# Side-chain replacements in a minibinder for a transglycosylase SLT domain

The target was a transglycosylase SLT domain-containing protein from Acidihalobacter, possibly a single domain of it.

Target sequence: MEHVPAQVLAGIARVEGGKPGTVRVDANGTRDFGIMQVNSVWLPRLYRRFGITRSALRDNVCANVLAASYVLSRDYRRYGDWWQAVEAYHAGYALGAGVQYATRVMRFAINHGFDASGQILLADAGD

Starting minibinder, 64 residues: MDDFNFRPFFRFLDALRSRVPSDVVERLESAFRRQSRRGSKDVSKDELERAIELASLLPYYFLD

Co-folded model of the target and the binder:
Amino acid sequence: MEHVPAQVLAGIARVEGGKPGTVRVDANGTRDFGIMQVNSVWLPRLYRRFGITRSALRDNVCANVLAASYVLSRDYRRYGDWWQAVEAYHAGYALGAGVQYATRVMRFAINHGFDASGQILLADAGD
Amino acid sequence: MDDFNFRPFFRFLDALRSRVPSDVVERLESAFRRQSRRGSKDVSKDELERAIELASLLPYYFLD
């Protein structure tokens, strides 16, 4: 029973490369918003639970990060594992398809001053 | 300023009050009311780090 690890959130932010205002259209026609690139599929739930509108998700850093932690928390609840939650953050229920994404997220989290005792699968290879 | 529907937002904060220290609730409300930096496409390192720290202080359970 925990919280979303701060280092995981930081890793996602770095890998996604978003900024306030960033909108990217996905292949399936949905959109990703803001710093954490939270997908538009979550907007009805974010609005109902937090009052977060589309413009807040796009532009407000705190709202965007909270939204991402909500998404990861739901994925963690489904899989019981933060690694798989990060896979699902990118690939939804198609685990395996998110492995490279999760590898980048976790490698970044470790390489940027996280506890060096983390033994994430990242081999210290380059990007 | 119209970035939030305040009714669900305050309901969310009320539900949090029994689960986190009151200063965390106050920080969260303040952060949500604060506007993003105007016109900036930069990710403020400090702003992002503070948002992440705050989110990581909340227990997760945003379910049905």

The site was largely helical. The binder's first two helices met a patch including the target's Phe50, Cys62 and Leu66, while its third lay against the target's Ala6, Leu9, Ala10 and Val65. The binder's terminal loops reached the target's Gly51 region and its N-terminus.

All structures and binding outcomes here were predicted by computer, not measured. Each step altered the parent sequence, meaning the best design up to that point. Replaced residues are always the binder's.

## Step 1: Phe9 to His, Ile52 to Ser, Ala55 to Ser

Histidine went in place of Phe9, and serine in place of both Ile52 and Ala55. Ile52, in the third helix, had rested on the target's Ala6, Leu9 and Ala10; the other two made only glancing contact.

Computed binding went down sharply, and no reliable complex emerged. Putting a small polar group on that greasy patch was a plausible cause, though the replacements could not be separated.

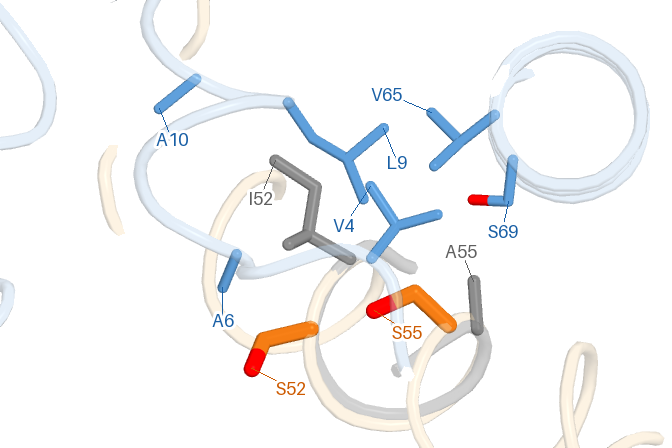
Serines at 52 and 55 near the target's Ala6, Leu9, Ala10 and Val65, with old side chains gray, new ones orange and target residues blue. Dashes in these pictures mark polar contacts in a single prediction; only those that persist from model to model count as bonds in the text.

## Step 2: Phe12 to Tyr, Leu28 to Phe, Phe62 to Tyr

Tyrosine stood in place of Phe12 and Phe62, and phenylalanine in place of Leu28. Phe12, in the first helix, had touched the target's Phe50 and Leu66. Leu28 and Phe62 had only grazed the target's Cys62 and Arg49, respectively.

The variant came out far behind in the prediction. Phe28 reached the target's Cys62 and Leu66, but Tyr12 lost Leu66 and Tyr62 had no stable contact. The added bulk may have crowded the patch.

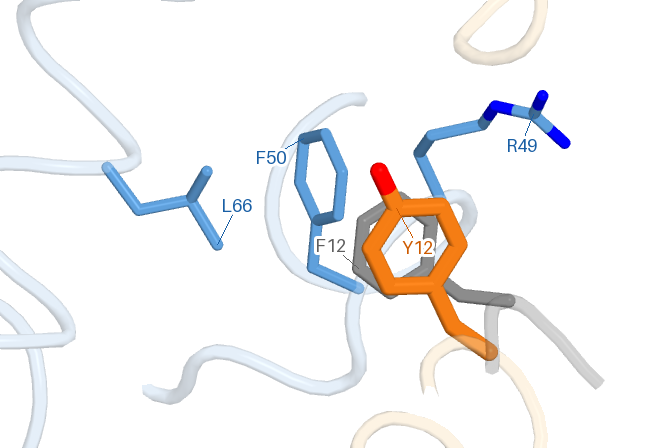
Tyrosine in place of Phe12, by the target's Arg49, Phe50 and Leu66.

## Step 3: Pro8 to Gln, Phe12 to Tyr, Ala51 to Lys

This step put glutamine in place of Pro8, tyrosine in place of Phe12 and lysine in place of Ala51. Pro8 had lain on the target's Gly51, Phe12 on its Phe50 and Leu66, and Ala51 on its Val65.

Predicted binding was greatly reduced, and the binder could not be placed with confidence. Each replacement brought polarity to a nonpolar contact, so any might have contributed.

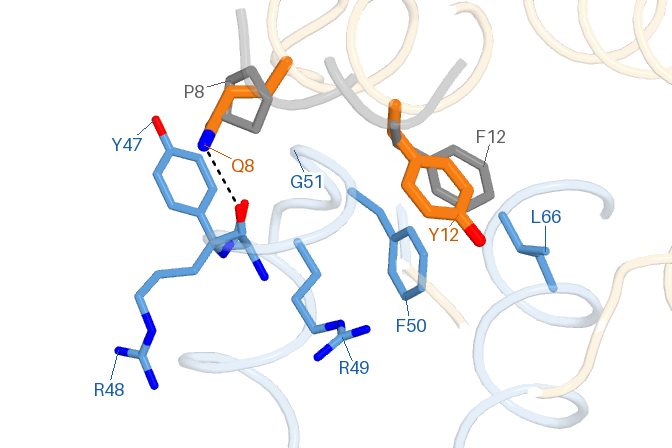
Gln8 and Tyr12 near the target's Phe50, Gly51 and Leu66.

## Step 4: Ala51 to Ile

Isoleucine was tried in place of Ala51, whose methyl group projected from the third helix onto the target's Val65.

This design was predicted to bind better and became the parent sequence. Ile51 touched the target's Val61 and Cys62 as well as Val65, and the binder's Ile52 now reached Val65 too. The larger hydrocarbon probably filled space that alanine had left empty.

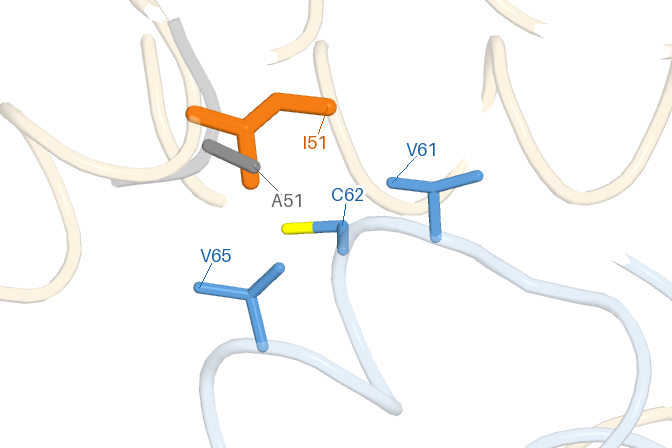
Isoleucine in place of Ala51, with the target's Val61, Cys62 and Val65.

## Step 5: Gly39 to Ala, Lys41 to Gln, Ala55 to Glu

Alanine went in place of Gly39, glutamine in place of Lys41 and glutamate in place of Ala55. The two loop residues had skimmed the target's Asp59 and Pro20, respectively, and Ala55 its Leu9, Val65 and Ser69.

Computed binding went down. Glu55 pressed against the target's Val65 and Leu66 and hydrogen-bonded to the Leu66 backbone, while the binder's Ala31 and Gln35 lost contacts. Burying a carboxylate may have cost more than the bond repaid.

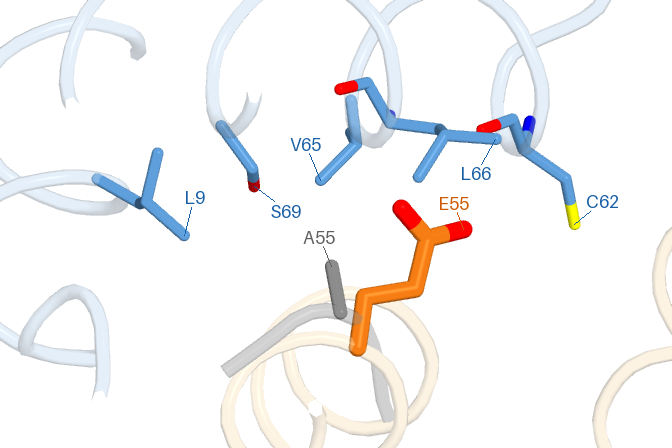
Glutamate in place of Ala55, near the target's Val65, Leu66 and Ser69.

## Step 6: Asp3 to Ser, Ser40 to Pro, Ala55 to Arg

Here serine stood in place of Asp3, proline in place of Ser40 and arginine in place of the lightly engaged Ala55. Asp3 had touched the target's Ala56 and made a backbone hydrogen bond to its Thr53; Ser40 had lain against its Asp59.

The result was predicted to bind much worse. Ser3 lost hold of the target, while Pro40 kept its contact. Arg55 met the target's Val65 and Leu66 and hydrogen-bonded to Ser69, but the binder's Ala31 and Gln35 again lost contacts. A long, charged residue at 55 perhaps wedged the surfaces apart.

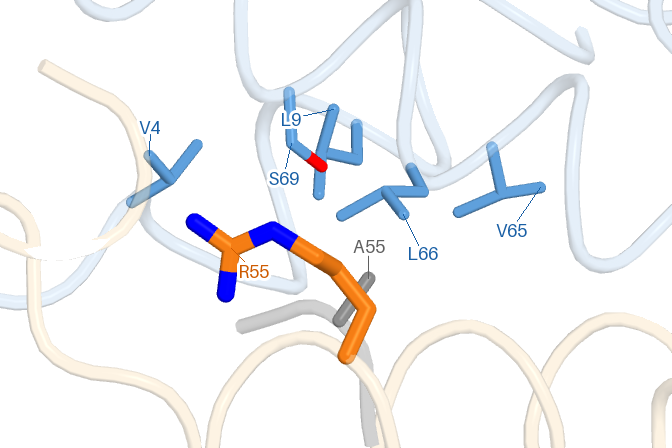
Arginine in place of Ala55, beside the target's Val65, Leu66 and Ser69.

## Step 7: Lys41 to Tyr

Tyrosine was introduced in place of Lys41, a loop residue that just brushed the target's Pro20.

It came out behind in the prediction. The ring settled on the target's Pro20 and Gly21, but the binder's Ser40 and Asn5 lost the target's Asp59 and Tyr47, respectively. The local gain may have shifted the fit elsewhere.

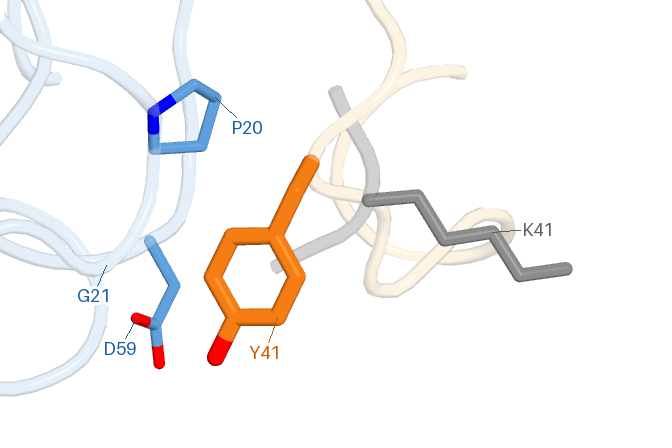
Tyrosine in place of Lys41, with the target's Pro20, Gly21 and Asp59.

## Step 8: Pro8 to Leu, Phe12 to Ile, Ile52 to Ala

Leucine went in place of Pro8, isoleucine in place of Phe12 and alanine in place of Ile52. Pro8 had touched the target's Gly51, Phe12 its Phe50, and Ile52 its Ala6, Leu9, Ala10 and Val65.

Computed binding fell steeply, leaving no dependable pose. All the new residues were nonpolar, which suggested that size and shape also mattered. As in step 1, a shortened side chain at 52 was one suspect.

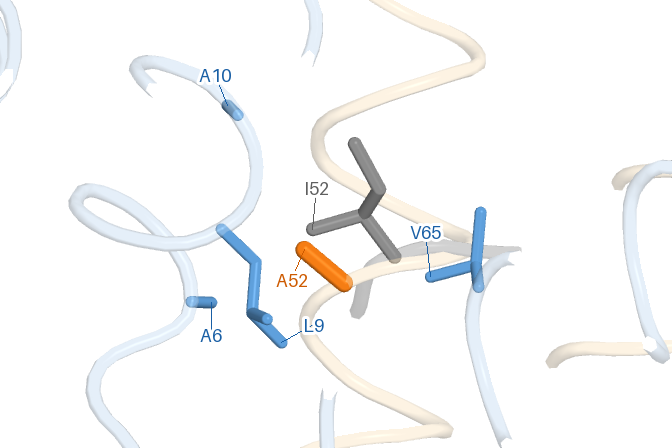
Alanine in place of Ile52, facing the target's Ala6, Leu9, Ala10 and Val65.

## Step 9: Asn5 to Asp

Aspartate was tried in place of Asn5, in the N-terminal loop. Asn5 had touched and hydrogen-bonded to the target's Tyr47 and Gly51, the latter backbone to backbone.

Predicted binding was essentially unchanged, and the parent sequence stayed. Asp5 kept both hydrogen bonds, probably because it closely matches asparagine in shape.

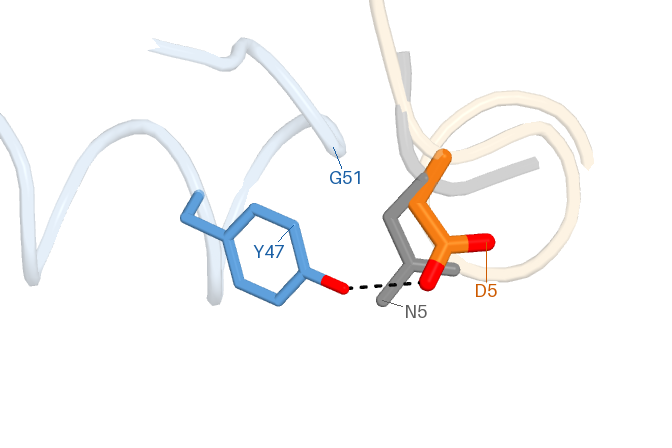
Aspartate in place of Asn5, with the target's Tyr47 and Gly51.

## Step 10: Gln35 to Asn

Asparagine went in place of Gln35, which extended from the second helix to the target's Asn60 and Val61.

The variant came out about level in the prediction and was not kept. Asn35 retained the target's Val61 and made a backbone hydrogen bond to its Asn60, while the binder's Asn5 and Ser40 lost contacts. Either amide seemed acceptable here.

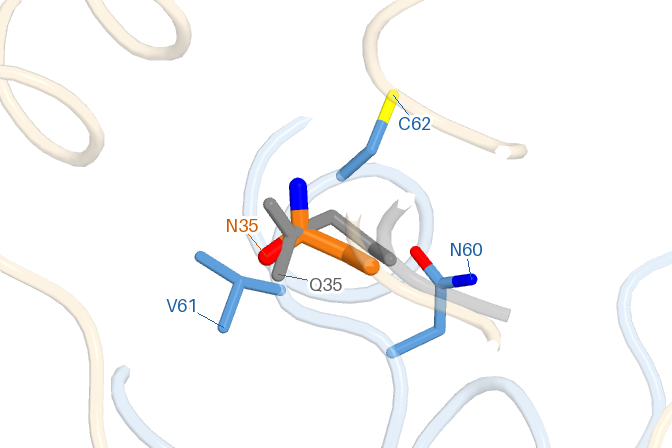
Asparagine in place of Gln35, by the target's Asn60, Val61 and Cys62.

## Step 11: Tyr60 to Arg

This step put arginine in place of Tyr60, in the C-terminal loop. Tyr60 had rested on the target's Glu2, and their backbones were hydrogen-bonded.

The design was predicted to bind worse. Arg60 formed no lasting contact, despite the nearby acid. A charged side chain may have favored water over this surface.

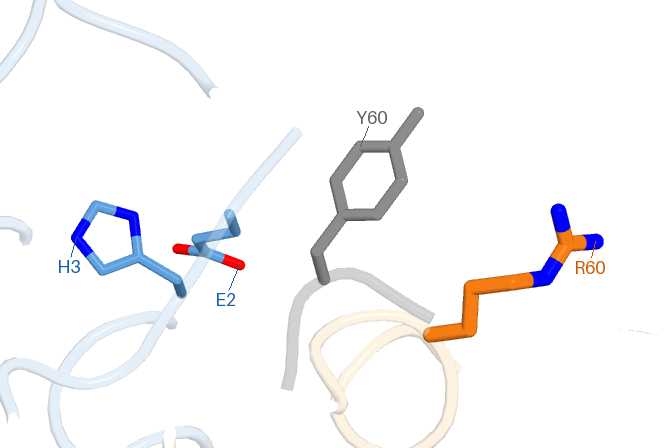
Arginine in place of Tyr60, near the target's Glu2 and His3.

## Step 12: Ala31 to Pro, Gln35 to Glu, Phe62 to Lys

Proline stood in place of Ala31, glutamate in place of Gln35 and lysine in place of Phe62. Ala31 had touched the target's Cys62 and Gln35 its Asn60 and Val61, while the Phe62 backbone had hydrogen-bonded to its Arg49.

Predicted binding was severely reduced, with no convincing arrangement of the two chains. Proline may have distorted the second helix, although the new charges could also have been responsible.

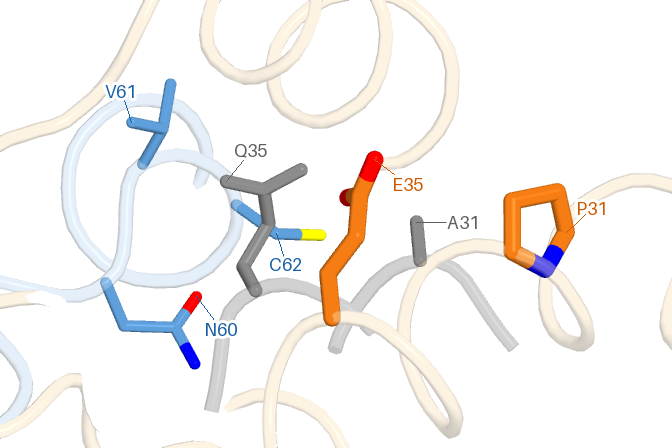
Pro31 and Glu35, laid onto the earlier design's pose, near the target's Asn60, Val61 and Cys62.

## Step 13: Asn5 to Thr, Leu48 to Val, Leu57 to Phe

Threonine went in place of Asn5, valine in place of Leu48 and phenylalanine in place of Leu57. Asn5 had bonded to the target's Tyr47 and Gly51, Leu48 had lain on its Ile35, and Leu57 had grazed its His3.

Computed binding went far down. Val48 and Phe57 kept similar contacts, but Thr5 merely brushed the target's Thr53, and the binder's Tyr60 lost its backbone bond to the target's Glu2. Both ends seemed loosened, though the contacts did not reveal which replacement was responsible.

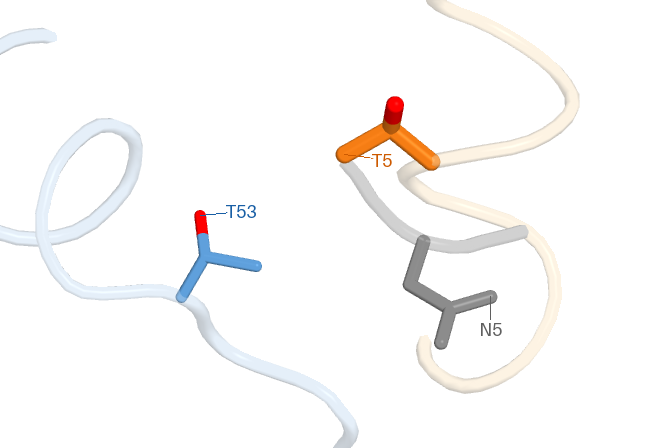
Threonine in place of Asn5 near the target's Thr53, with the old binder laid onto the new pose.

## Step 14: Phe4 to Ile, Ser56 to Phe, Pro59 to Arg

Isoleucine was introduced in place of Phe4, phenylalanine in place of Ser56 and arginine in place of Pro59. Phe4 had covered the target's Ile52, Ala56, Asn60 and Ala63. Ser56 had touched the target's Ala6, and Pro59 its His3.

This combination came out behind in the prediction. Ile4 had no steady partner, Phe56 lay on the target's Glu2 and Val4 instead of Ala6, and Arg59 stayed on His3. Losing the ring at 4 or adding bulk at 56 could each have hurt.

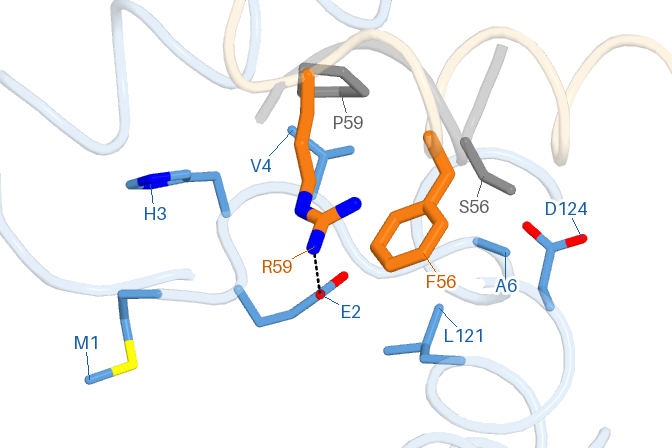
Phe56 and Arg59 by the target's Glu2, His3, Val4 and Ala6.

## Step 15: Asn5 to Asp, Ser36 to Ala, Tyr60 to Met

Aspartate went in place of Asn5, alanine in place of Ser36 and methionine in place of Tyr60. Asn5 had bonded to the target's Tyr47 and Gly51, Ser36 had skimmed its Asn60, and Tyr60 had held its Glu2.

Predicted binding was improved, and this became the parent sequence. Met60 kept the backbone bond and nestled among the target's Glu2, His3, Val4, Ser73, Tyr76 and Trp82. Asp5 and Ala36 made little contact, while the binder's Asp3 gained hydrogen bonds to the target's Arg54 and Ser55.

A flexible, nonpolar methionine plausibly entered a pocket that tyrosine and arginine had not. Asp5 alone had been neutral, but Met60 was never tested alone, so the credit remained shared.

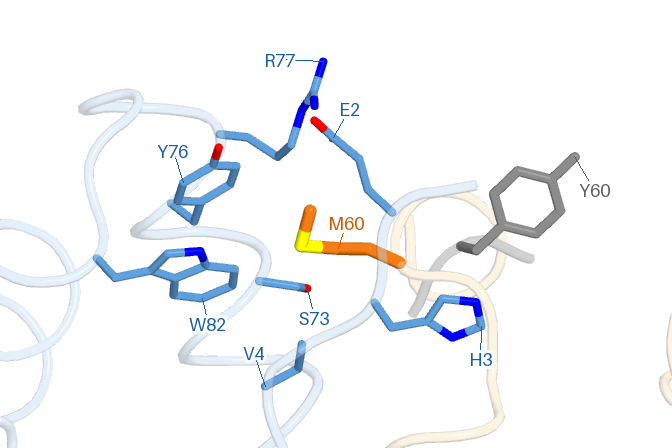
Methionine in place of Tyr60, with the target's Glu2, Val4, Ser73, Tyr76 and Trp82.

## Step 16: Ser56 to Asn

Asparagine was tried in place of Ser56, which sat in the third helix against the target's Ala6.

Computed binding hardly moved, and the parent sequence was retained. Asn56 kept that contact and added hydrogen bonds to the target's His3 and Val4, which perhaps only replaced bonds to water.

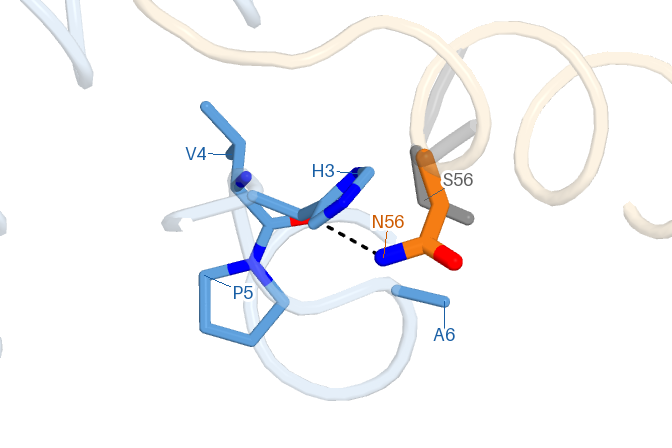
Asparagine in place of Ser56, beside the target's His3, Val4 and Ala6.

## The resulting design

The best design came from step 15 and carried Asp5, Ala36, Ile51 and Met60. It was predicted to bind far better than the starting minibinder, with a confidently modelled interface.

Final sequence: MDDFDFRPFFRFLDALRSRVPSDVVERLESAFRRQARRGSKDVSKDELERIIELASLLPMYFLD

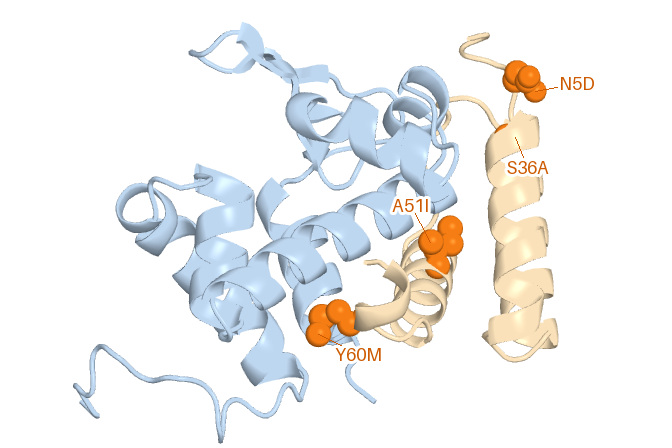
The final complex, with the target pale blue, the binder pale orange and side chains that differ from the start as orange spheres.

## What the target wants from a binder

The predictions favored a closely fitted nonpolar core: the binder's Ile51 on the target's Val61, Cys62 and Val65, Ile52 on its Ala6, Leu9 and Ala10, and Phe12 on its Phe50. The binder's Phe32, never varied, also lay on the target's Cys62. Alanine at 55 and methionine at 60, the latter reaching the target's Tyr76 and Trp82, completed the preferred set. Of these, only Ile51 was shown to help on its own.

At the edges, the predictions tolerated similar polar residues at binder positions 5, 35 and 56, although new hydrogen bonds brought no clear gain. They disfavored tyrosine at 41 and arginine at 60. With less certainty, since these came in combinations, they also argued against shrinking Ile52, replacing Phe4 or Phe12, placing charges at 51 or 55, and putting proline in the second helix.